# Swapping side chains on a nanobody against a DUF4468 protein

The surface covered by this nanobody was largely made of loops, together with a strand and short helical stretches, and it mixed charged, polar and hydrophobic side chains. It belonged to a DUF4468 domain-containing protein from the Chryseobacterium group.

Target sequence: MKKFSLFPSLMCMIFFSIVSCDKTSYKAVEERNFSDMPVGSVDTGASSAVKSVIKSEDSLALKLKDYIISKYLKPEDLRVIDPGERKFHMQQIDLNSDAKKEIFISFYTPYFCGSGGCTLLLLDSKLKLINRFTVIRTPITVDSQTENGWKVLWFKEGNSWKKLMNKNGKYPSNPSLVKPTEEVPETDAVKLFDTDTSKSYSF

Starting nanobody: QVQLVESGGGLVQPGGSLRLSCAASRSISDFLVVGWYRQAPGKERESVASHQVDGEPEYADSVKGRFTISRDNAKNTVYLQMNSLKPEDTAVYYCTTQRFPNSKQSWGQGTQVTVSS

Computed backbone of the complex, before any changes:
């Protein structure tokens, strides 16, 4: 009864059509290369703010490269990764409302992936390891809902959701051990690593 | 490549116990992650227990309090102690290892556990 909400003309495809448009719009925005356009018209303070953000991300990427090479991997493991496969992605988000951003590092290349998914790292703002997640498939979903002062993480496996709650400063590291739920993320939840257009960094 | 061989499966009555062993062909101290999976007939393979060397063991809800994963580095062996066994625990049990969480999983051939009266 309530699930049919009396919208017969729009129930069918508008939502999944919008999903298609989102992918198209996303690629079109990426292909325009707004950051690569001639700079003759960008003398404003907004241009300066954009350059400041880009520089800050590149600085973090250098720190994360050093972390991966010197702290996370051993030299013998680094040597067996083809240079073209030494890639990572990163996204920052404040998970615990301390006004400092935690850092996700995701990997998609063969050394970091098994049959069920890939490695995902979570670091605090001081680059200390919080979680070493195993068997991850992106995107990951970060909810506005918190438990124990930390935002809830959601992982989708098949048609089911896994709700990961922080306890004592850590999330469950293996989502396959988490019980599936019929609960779903809030509609305003943020997806991380949602597209194949996220910037790749080398290490 | 590491070779993994599971043993210790068998037929057991409900409420009984079994200890599974997983012998590795090289030092298990080389592996940050060890784990156990199981597959019942007609079902998908599921994770049962996982242990990162510098963390606490993690368990599926269906086995918490009954199963214990451990490792013995001197014997290059991973264990699964299974207590208070139920018919629902009937499955082939597989040992797994990873050198890092970010590396390919190695798998054993499996050992059958049957819980039936």
């Amino acid at each position: 009864m309530k699930k049919f909400s009396l919208f017969p003309s729009l129930m069918c495809m508008i939502f999944f059509s919008i999903v298609s448009c989102d992918k198209t719009s996303y690629k079109a925005v990426e292909e325009r290369n707004f950051s690569d356009m001639p700079v003759g018209s960008v003398d404003t303070g907004a241009s300066s703010a954009v350059k400041s953000v880009i520089k800050s991300e590149d600085s973090l990427a250098l720190k994360l490269k050093d972390y991966i090479i010197s702290k996370y991997l051993k030299p013998e493991d680094l040597r067996v990764i083809d240079p073209g496969e030494r890639k990572f992605h990163m996204q920052q988000i404040d998970l615990n409302s301390d006004a400092k951003k935690e850092i996700f590092i995701s990997f998609y290349t063969p050394y970091f992936c098994g049959s069920g998914g890939c490695t995902l790292l979570l670091l605090d703002s001081k680059l200390k390891l919080i979680n070493r997640f195993t068997v991850i498939r992106t995107p990951i979903t970060v909810d506005s809902q918190t438990e124990n002062g930390w935002k809830v993480l959601w992982f989708k496996e098949g048609n089911s959701w896994k709700k990961l709650m922080n306890k004592n400063g850590k999330y469950p590291s293996n989502p396959s051990l988490v019980k599936p739920t019929e609960e779903v993320p809030e509609t305003d939840a943020v997806k991380l690593f949602d597209t194949d257009t996220s910037k790749s960094y080398s290490f | 490549q590491v070779q993994l061989v599971e043993s210790g499966g068998g037929l057991v009555q409900p409420g009984g116990s079994l200890r599974l062993s997983c012998a590795a062909s090289r030092s298990i101290s080389d592996f940050l992650v060890v784990g156990w999976y199981r597959q019942a007939p007609g079902k998908e393979r599921e994770s049962v227990a996982s242990h990162q060397v510098d963390g606490e063991p993690e368990y599926a809800d269906s086995v918490k309090g009954r199963f214990t994963i451990s490792r013995d580095n001197a014997k290059n062996t991973v264990y699964l102690q299974m207590n208070s066994l139920k018919p629902e625990d009937t499955a082939v049990y597989y040992c797994t290892t990873q050198r890092f969480p970010n590396s390919k999983q190695s798998w054993g051939q499996g050992t059958q556990v049957t819980v039936s009266s």

Numbering runs sequentially along each chain, without an antibody numbering scheme. All structures and binding outcomes here were computational estimates, and none was measured.

At the start, the binder's CDR2 loop met target R132, S173 and N174. Its CDR3 loop reached target E76, D77, T119, R132 and T134, while framework S47 rested against target L177. Each step made a swap in the baseline, meaning the best design so far.

## Step 1: N102F

Binder N102, in CDR3, only grazed target F112, C113 and T119. The N102F variant showed essentially unchanged predicted binding and was not kept.

The phenylalanine brushed target P110, Y111 and C113. Binder P101 gained packing with target Y111 but lost its contacts with T119 and R132, and binder R99 lost its salt bridge to target E76. Gains and losses may have cancelled.

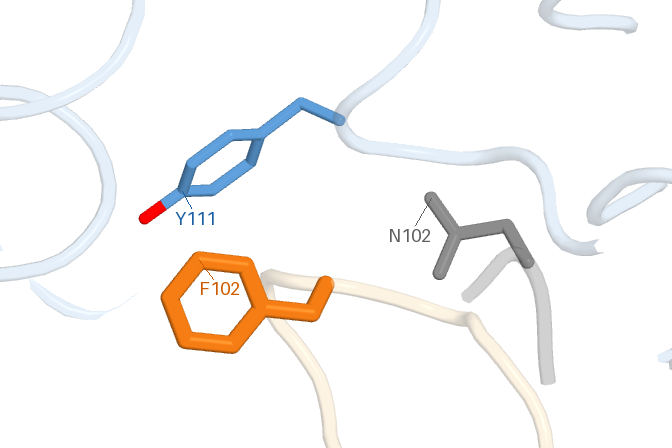
N102F beside target Y111, with the old side chain gray, the new one orange and the target's residues blue. Dashes in these pictures mark polar contacts in a single prediction; the discussion ignores those that don't recur across predictions.

## Step 2: R99V

Binder R99, in CDR3, formed salt bridges with target E76 and D77. Put simply, R99V was predicted to make the binder stick about as tightly as before, so the baseline stayed.

Valine found no steady partner, and the pose shifted. Binder F100 settled against target R132, while binder P101 left target T119, R132 and T134 for L73 and Y111. The salt bridges seemed dispensable, perhaps because exposed charges are already well satisfied by water.

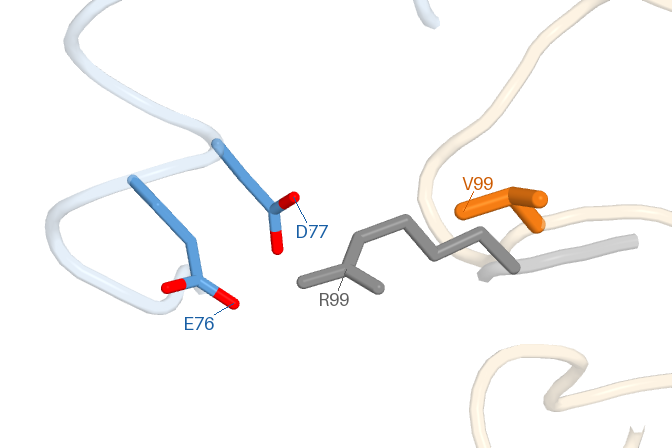
R99V with target E76 and D77.

## Step 3: E58L

Binder E58, in CDR2, hydrogen-bonded to the backbone of target S173 and N174 and lay against S173. With E58L in place, the binder appeared in the predictions to underperform the baseline, and the swap was dropped.

The variant could not be placed reliably on the target. Leucine cannot accept hydrogen bonds with its side chain, which probably left this target loop without a polar partner.

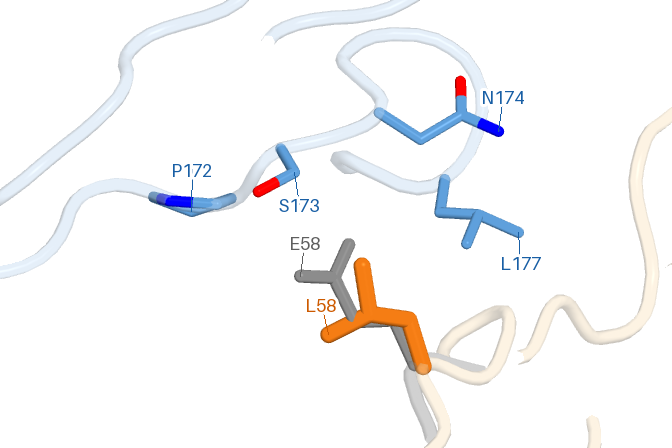
E58L with target P172, S173, N174 and L177.

## Step 4: Q52W

Binder Q52, in CDR2, lay against target R132 and hydrogen-bonded to both its backbone and its side chain. The Q52W variant showed reduced predicted binding and was discarded.

No dependable binding arrangement emerged. Tryptophan can stack against arginine, but it probably could not reproduce the hydrogen bonds of glutamine's amide, which both donates and accepts.

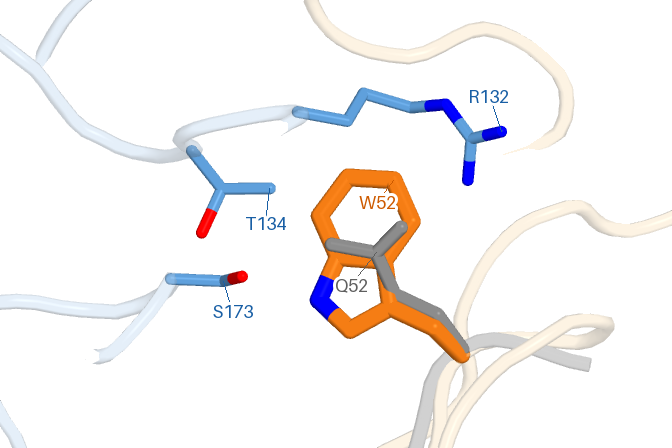
Q52W with target R132, T134 and S173.

## Step 5: F100G

Binder F100, in CDR3, made only glancing contact with target Y72, D77 and Y111. Put simply, F100G was expected to make the binder stick less tightly, and phenylalanine stayed.

The modelled complex became uncertain, which such light contacts did not readily explain. Glycine removes the ring and frees the backbone, so it may have loosened CDR3.

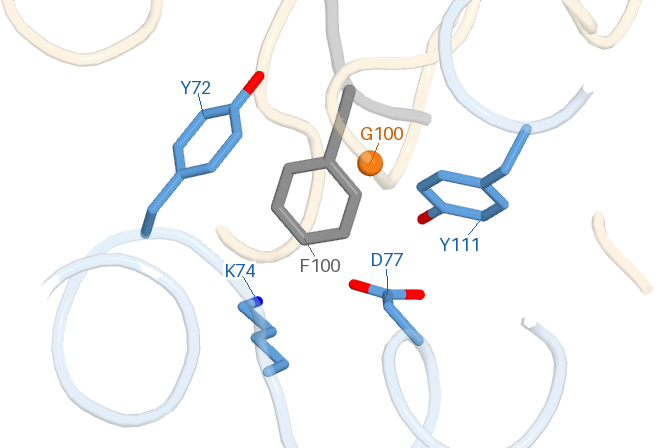
F100G with target Y72, K74, D77 and Y111.

## Step 6: E58I

This swap put isoleucine in place of the binder glutamate that hydrogen-bonded to the backbone of target S173 and N174. With E58I in place, the binder was predicted to fall short of the baseline, which was retained.

As with leucine, the binder's placement was unreliable. Two differently branched hydrocarbons had fared alike, suggesting that the missing carboxylate mattered more than their shapes.

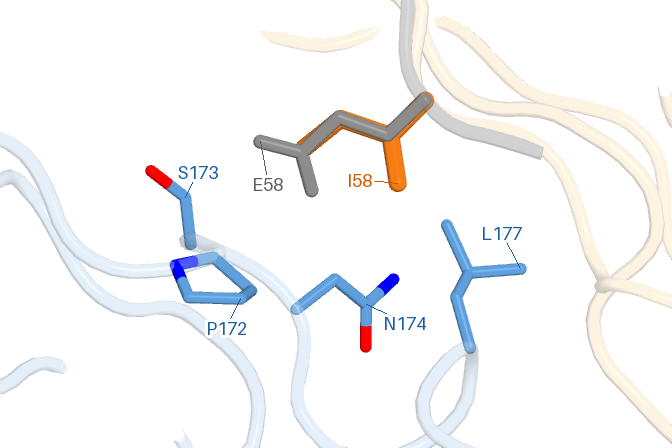
E58I with target P172, S173, N174 and L177.

## Step 7: N102D

Here a negative charge was added to binder position 102, where asparagine skimmed target F112, C113 and T119. The N102D variant showed about the same computed binding and was not adopted.

Aspartate remained in light contact with target F112 and C113. Binder P101 lost its packing with target R132 and T134, and binder R99 came near the like charge of target K74. Position 102 seemed too loosely engaged for its charge to matter much.

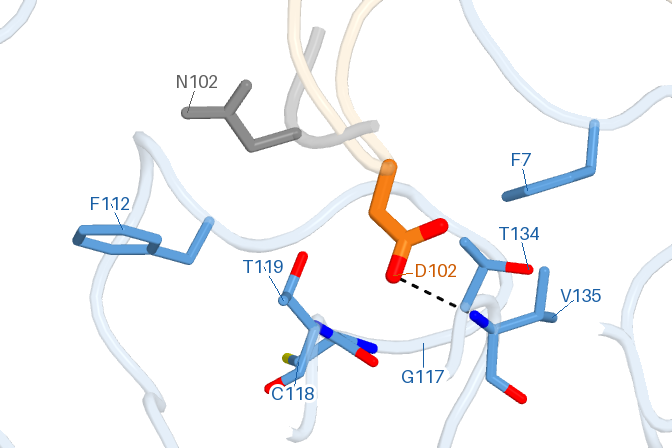
N102D with target residues including F112, T119, T134 and V135.

## Step 8: S50R

Binder S50, in CDR2, sat at the fringe of target N174 and L177. Put simply, S50R was predicted to loosen the binder's hold, so serine remained.

The variant had no well-defined position on the target. A long, charged arginine may have been too much for the space serine occupied: light contact does not guarantee spare room.

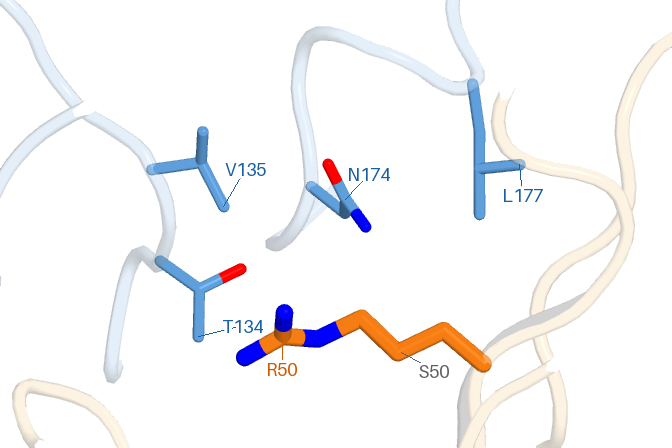
S50R with target T134, V135, N174 and L177.

## Step 9: Q52L

Leucine, of similar size, replaced the binder glutamine that touched and hydrogen-bonded to target R132. With Q52L in place, the modelled binder appeared to underperform the baseline, and the swap was set aside.

No trustworthy complex was obtained. Since leucine adds little bulk, lost hydrogen bonding was a likelier common explanation for Q52L and Q52W than crowding.

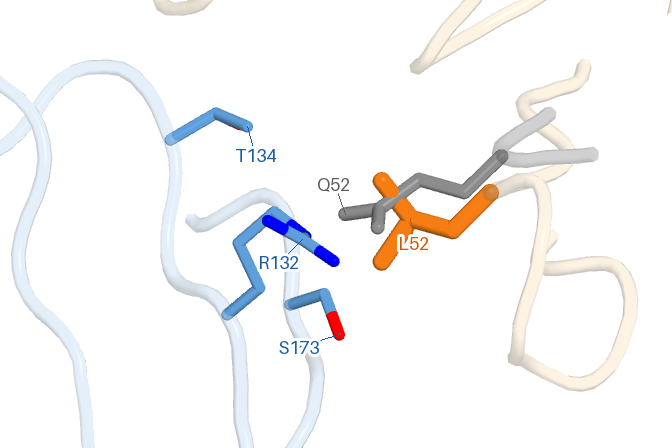
Q52L with target R132, T134 and S173.

## Step 10: D54Y

Binder D54, in CDR2, formed a salt bridge with target R132. The D54Y variant showed weaker predicted binding and was not carried forward.

How it would sit on the target was unclear. Tyrosine removed the negative charge and added a large ring, and this swap alone could not separate those effects.

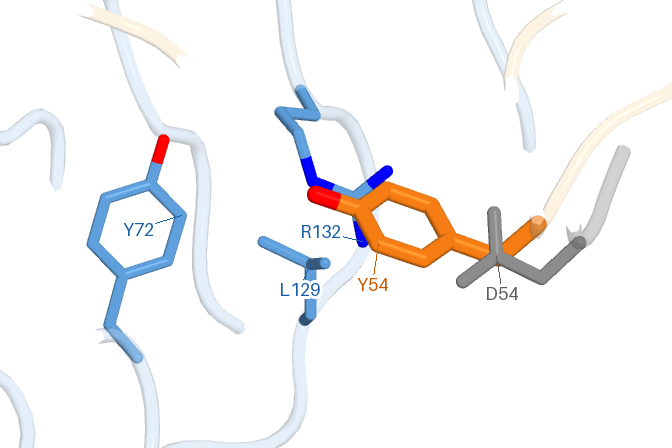
D54Y with target Y72, L129 and R132.

## Step 11: D54T

This time a small, neutral threonine replaced the binder aspartate paired with target R132. Put simply, D54T was expected to make the binder stick less tightly, and the baseline stood.

The docking was again uncertain. Large and small neutral residues had both fared worse, which pointed to the loss of negative charge on this part of CDR2.

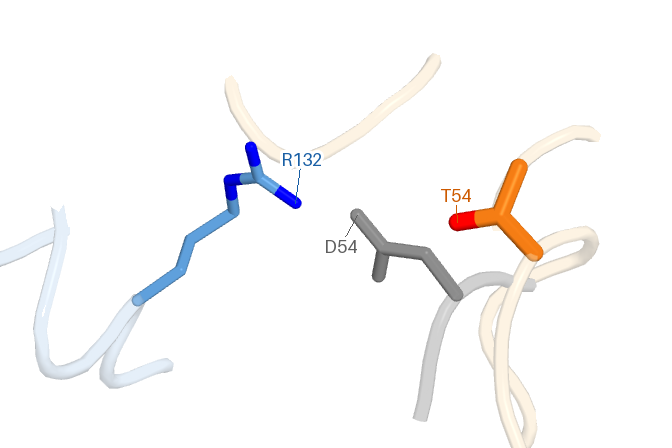
D54T with target R132.

## Step 12: S103E

Binder S103, in CDR3, lightly brushed target Y111. With S103E in place, the binder was predicted to roughly match the baseline, so the swap was not kept.

Glutamate made no lasting contact, and the binder shifted. Binder P101 gained packing with target Y111 and F112 but lost its hydrogen bond to T119, while binder R99 parted from target E76 and D77. CDR3 had apparently traded one set of contacts for a comparable one.

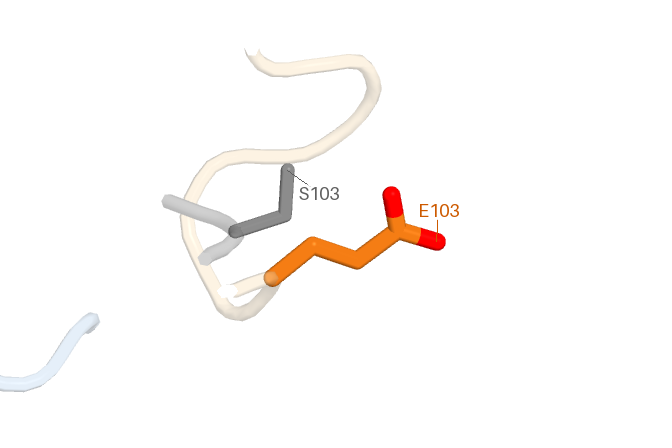
S103E, with no target residue close enough to be drawn.

## Step 13: N102W

Tryptophan was tried in place of binder N102, which lay loosely beside target F112, C113 and T119. The N102W variant showed reduced predicted binding and was dropped.

It could not be positioned with confidence. Phenylalanine and aspartate had been tolerated, so the larger double ring may have exceeded the room available.

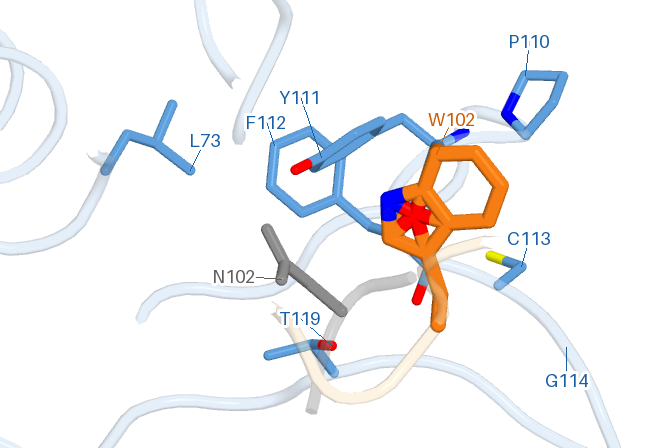
N102W with target residues including Y111, F112, C113 and T119.

## Step 14: Q52Y

This swap offered a hydroxyl-bearing ring in place of the binder amide that hydrogen-bonded to target R132. Put simply, Q52Y was predicted to weaken the binder's grip, so glutamine stayed.

The complex was poorly defined, as with tryptophan and leucine. A polar group alone was apparently not enough, and the position probably needed the reach and bonding geometry of glutamine.

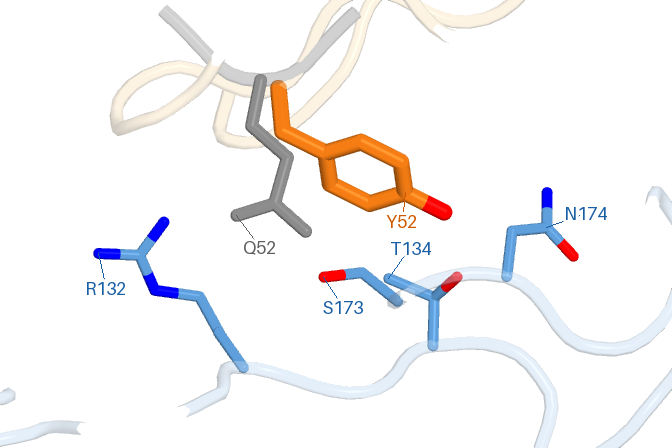
Q52Y with target R132, T134, S173 and N174.

## Step 15: R99P

Proline, which restricts the backbone, replaced the binder arginine paired with target E76 and D77. With R99P in place, the binder appeared in the predictions to keep level with the baseline, and the swap was not adopted.

Proline had no consistent target contact, and binder P101 lost its contacts with target T119, R132 and T134. Together with R99V, this suggested that the arginine's salt bridges added little overall.

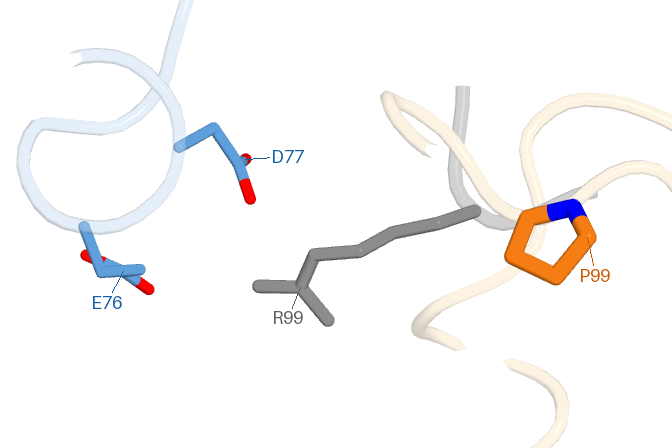
R99P with target E76 and D77.

## Step 16: P101A

Binder P101, in CDR3, rested against target R132 and T134, and its backbone hydrogen-bonded to target T119. The P101A variant showed improved predicted binding and became the new baseline.

Alanine kept the bond to target T119 but gave up proline's packing, and binder Q52 lost its packing against target R132. These contacts did not explain the gain. Removing the proline ring may have let CDR3 settle into a more suitable shape.

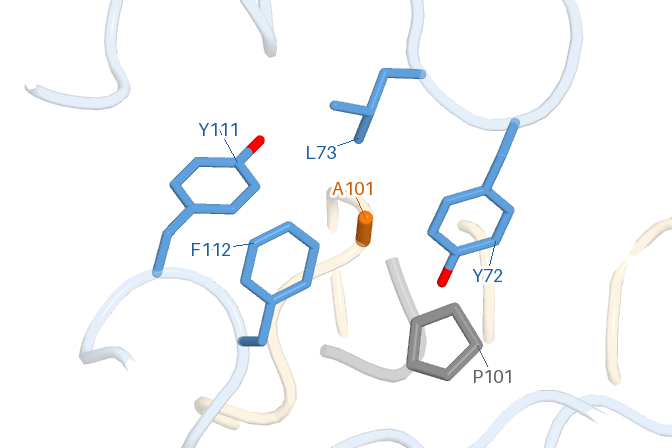
P101A with target Y72, L73, Y111 and F112.

## Step 17: G55D

Binder G55, in CDR2, had no steady contact with the target. Put simply, G55D was predicted to make the binder stick more tightly than the P101A baseline, and it was carried forward.

The new aspartate formed a salt bridge with target K170, while binder D54 lost its bridge to target R132. The new pairing probably more than repaid that loss. The earlier D54 swaps may therefore have reflected a need for negative charge here more than for one particular bridge.

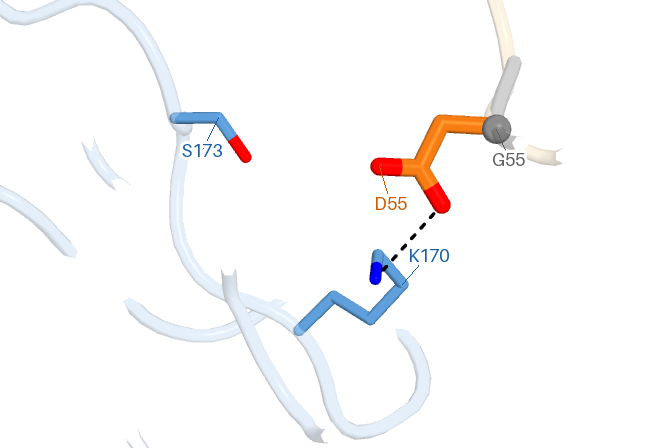
G55D with target K170 and S173.

## Step 18: Q105E

Binder Q105, in CDR3, had no regular partner on the target. With Q105E in place, the binder was predicted to outbind the baseline by a wide margin, and the swap was kept.

Glutamate hydrogen-bonded to the backbone of target S115, and binder Q98 gained a hydrogen bond to target R132. A carboxylate accepts hydrogen bonds more strongly than an amide of the same size, so it probably anchored CDR3 to this target loop.

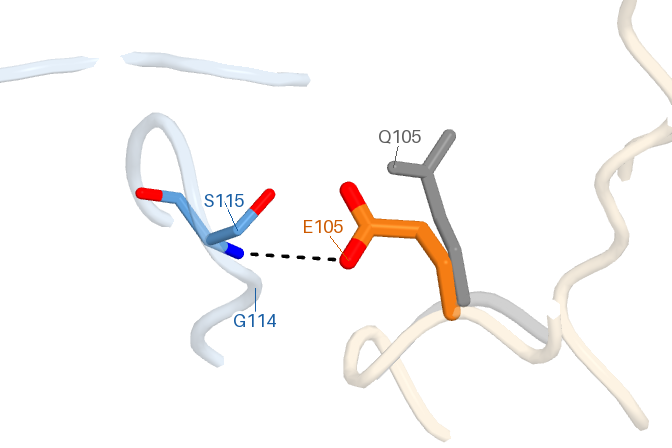
Q105E with target G114 and S115.

## The resulting design

The best design combined P101A, G55D and Q105E. Its predicted binding was far better than that of the start, and its interface was modelled with confidence.

Final nanobody: QVQLVESGGGLVQPGGSLRLSCAASRSISDFLVVGWYRQAPGKERESVASHQVDDEPEYADSVKGRFTISRDNAKNTVYLQMNSLKPEDTAVYYCTTQRFANSKESWGQGTQVTVSS

In this model, binder F100 lay against target K74 and E76, while binder A101 now touched target Y72 and hydrogen-bonded through its backbone to D77. Binder N102 leaned on target Y111, and binder S103 hydrogen-bonded to target Y111, F112 and T119. Binder L32 and S47 added packing against target R132 and S176–L177, respectively.

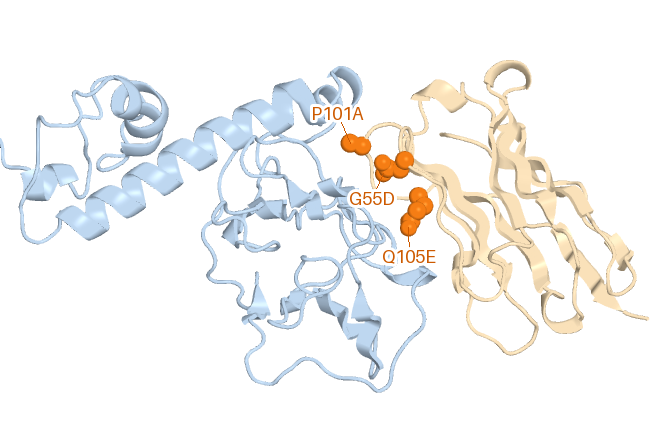
The whole final complex, with the target pale blue, the binder pale orange and the side chains that differ from the start as orange spheres.

## What this target wants from a binder

The predictions favored well-placed polar groups. Target backbone was best met by glutamates, with binder E58 at S173 and N174 and binder E105 at S115. Target K170 suited an aspartate at binder position 55. Target R132 was held by binder Q52 and Q98, although only Q52 was tested by swapping.

In CDR3, the predictions favored phenylalanine over glycine at 100 and alanine over proline at 101. Positions 99, 102 and 103 tolerated some change, but only the starting pose was tested, so that freedom may not hold in the final interface.

The swaps to avoid, as modelled, were hydrophobic or aromatic residues at binder position 52, aliphatic ones at 58, neutral ones at 54, arginine at 50 and tryptophan at 102.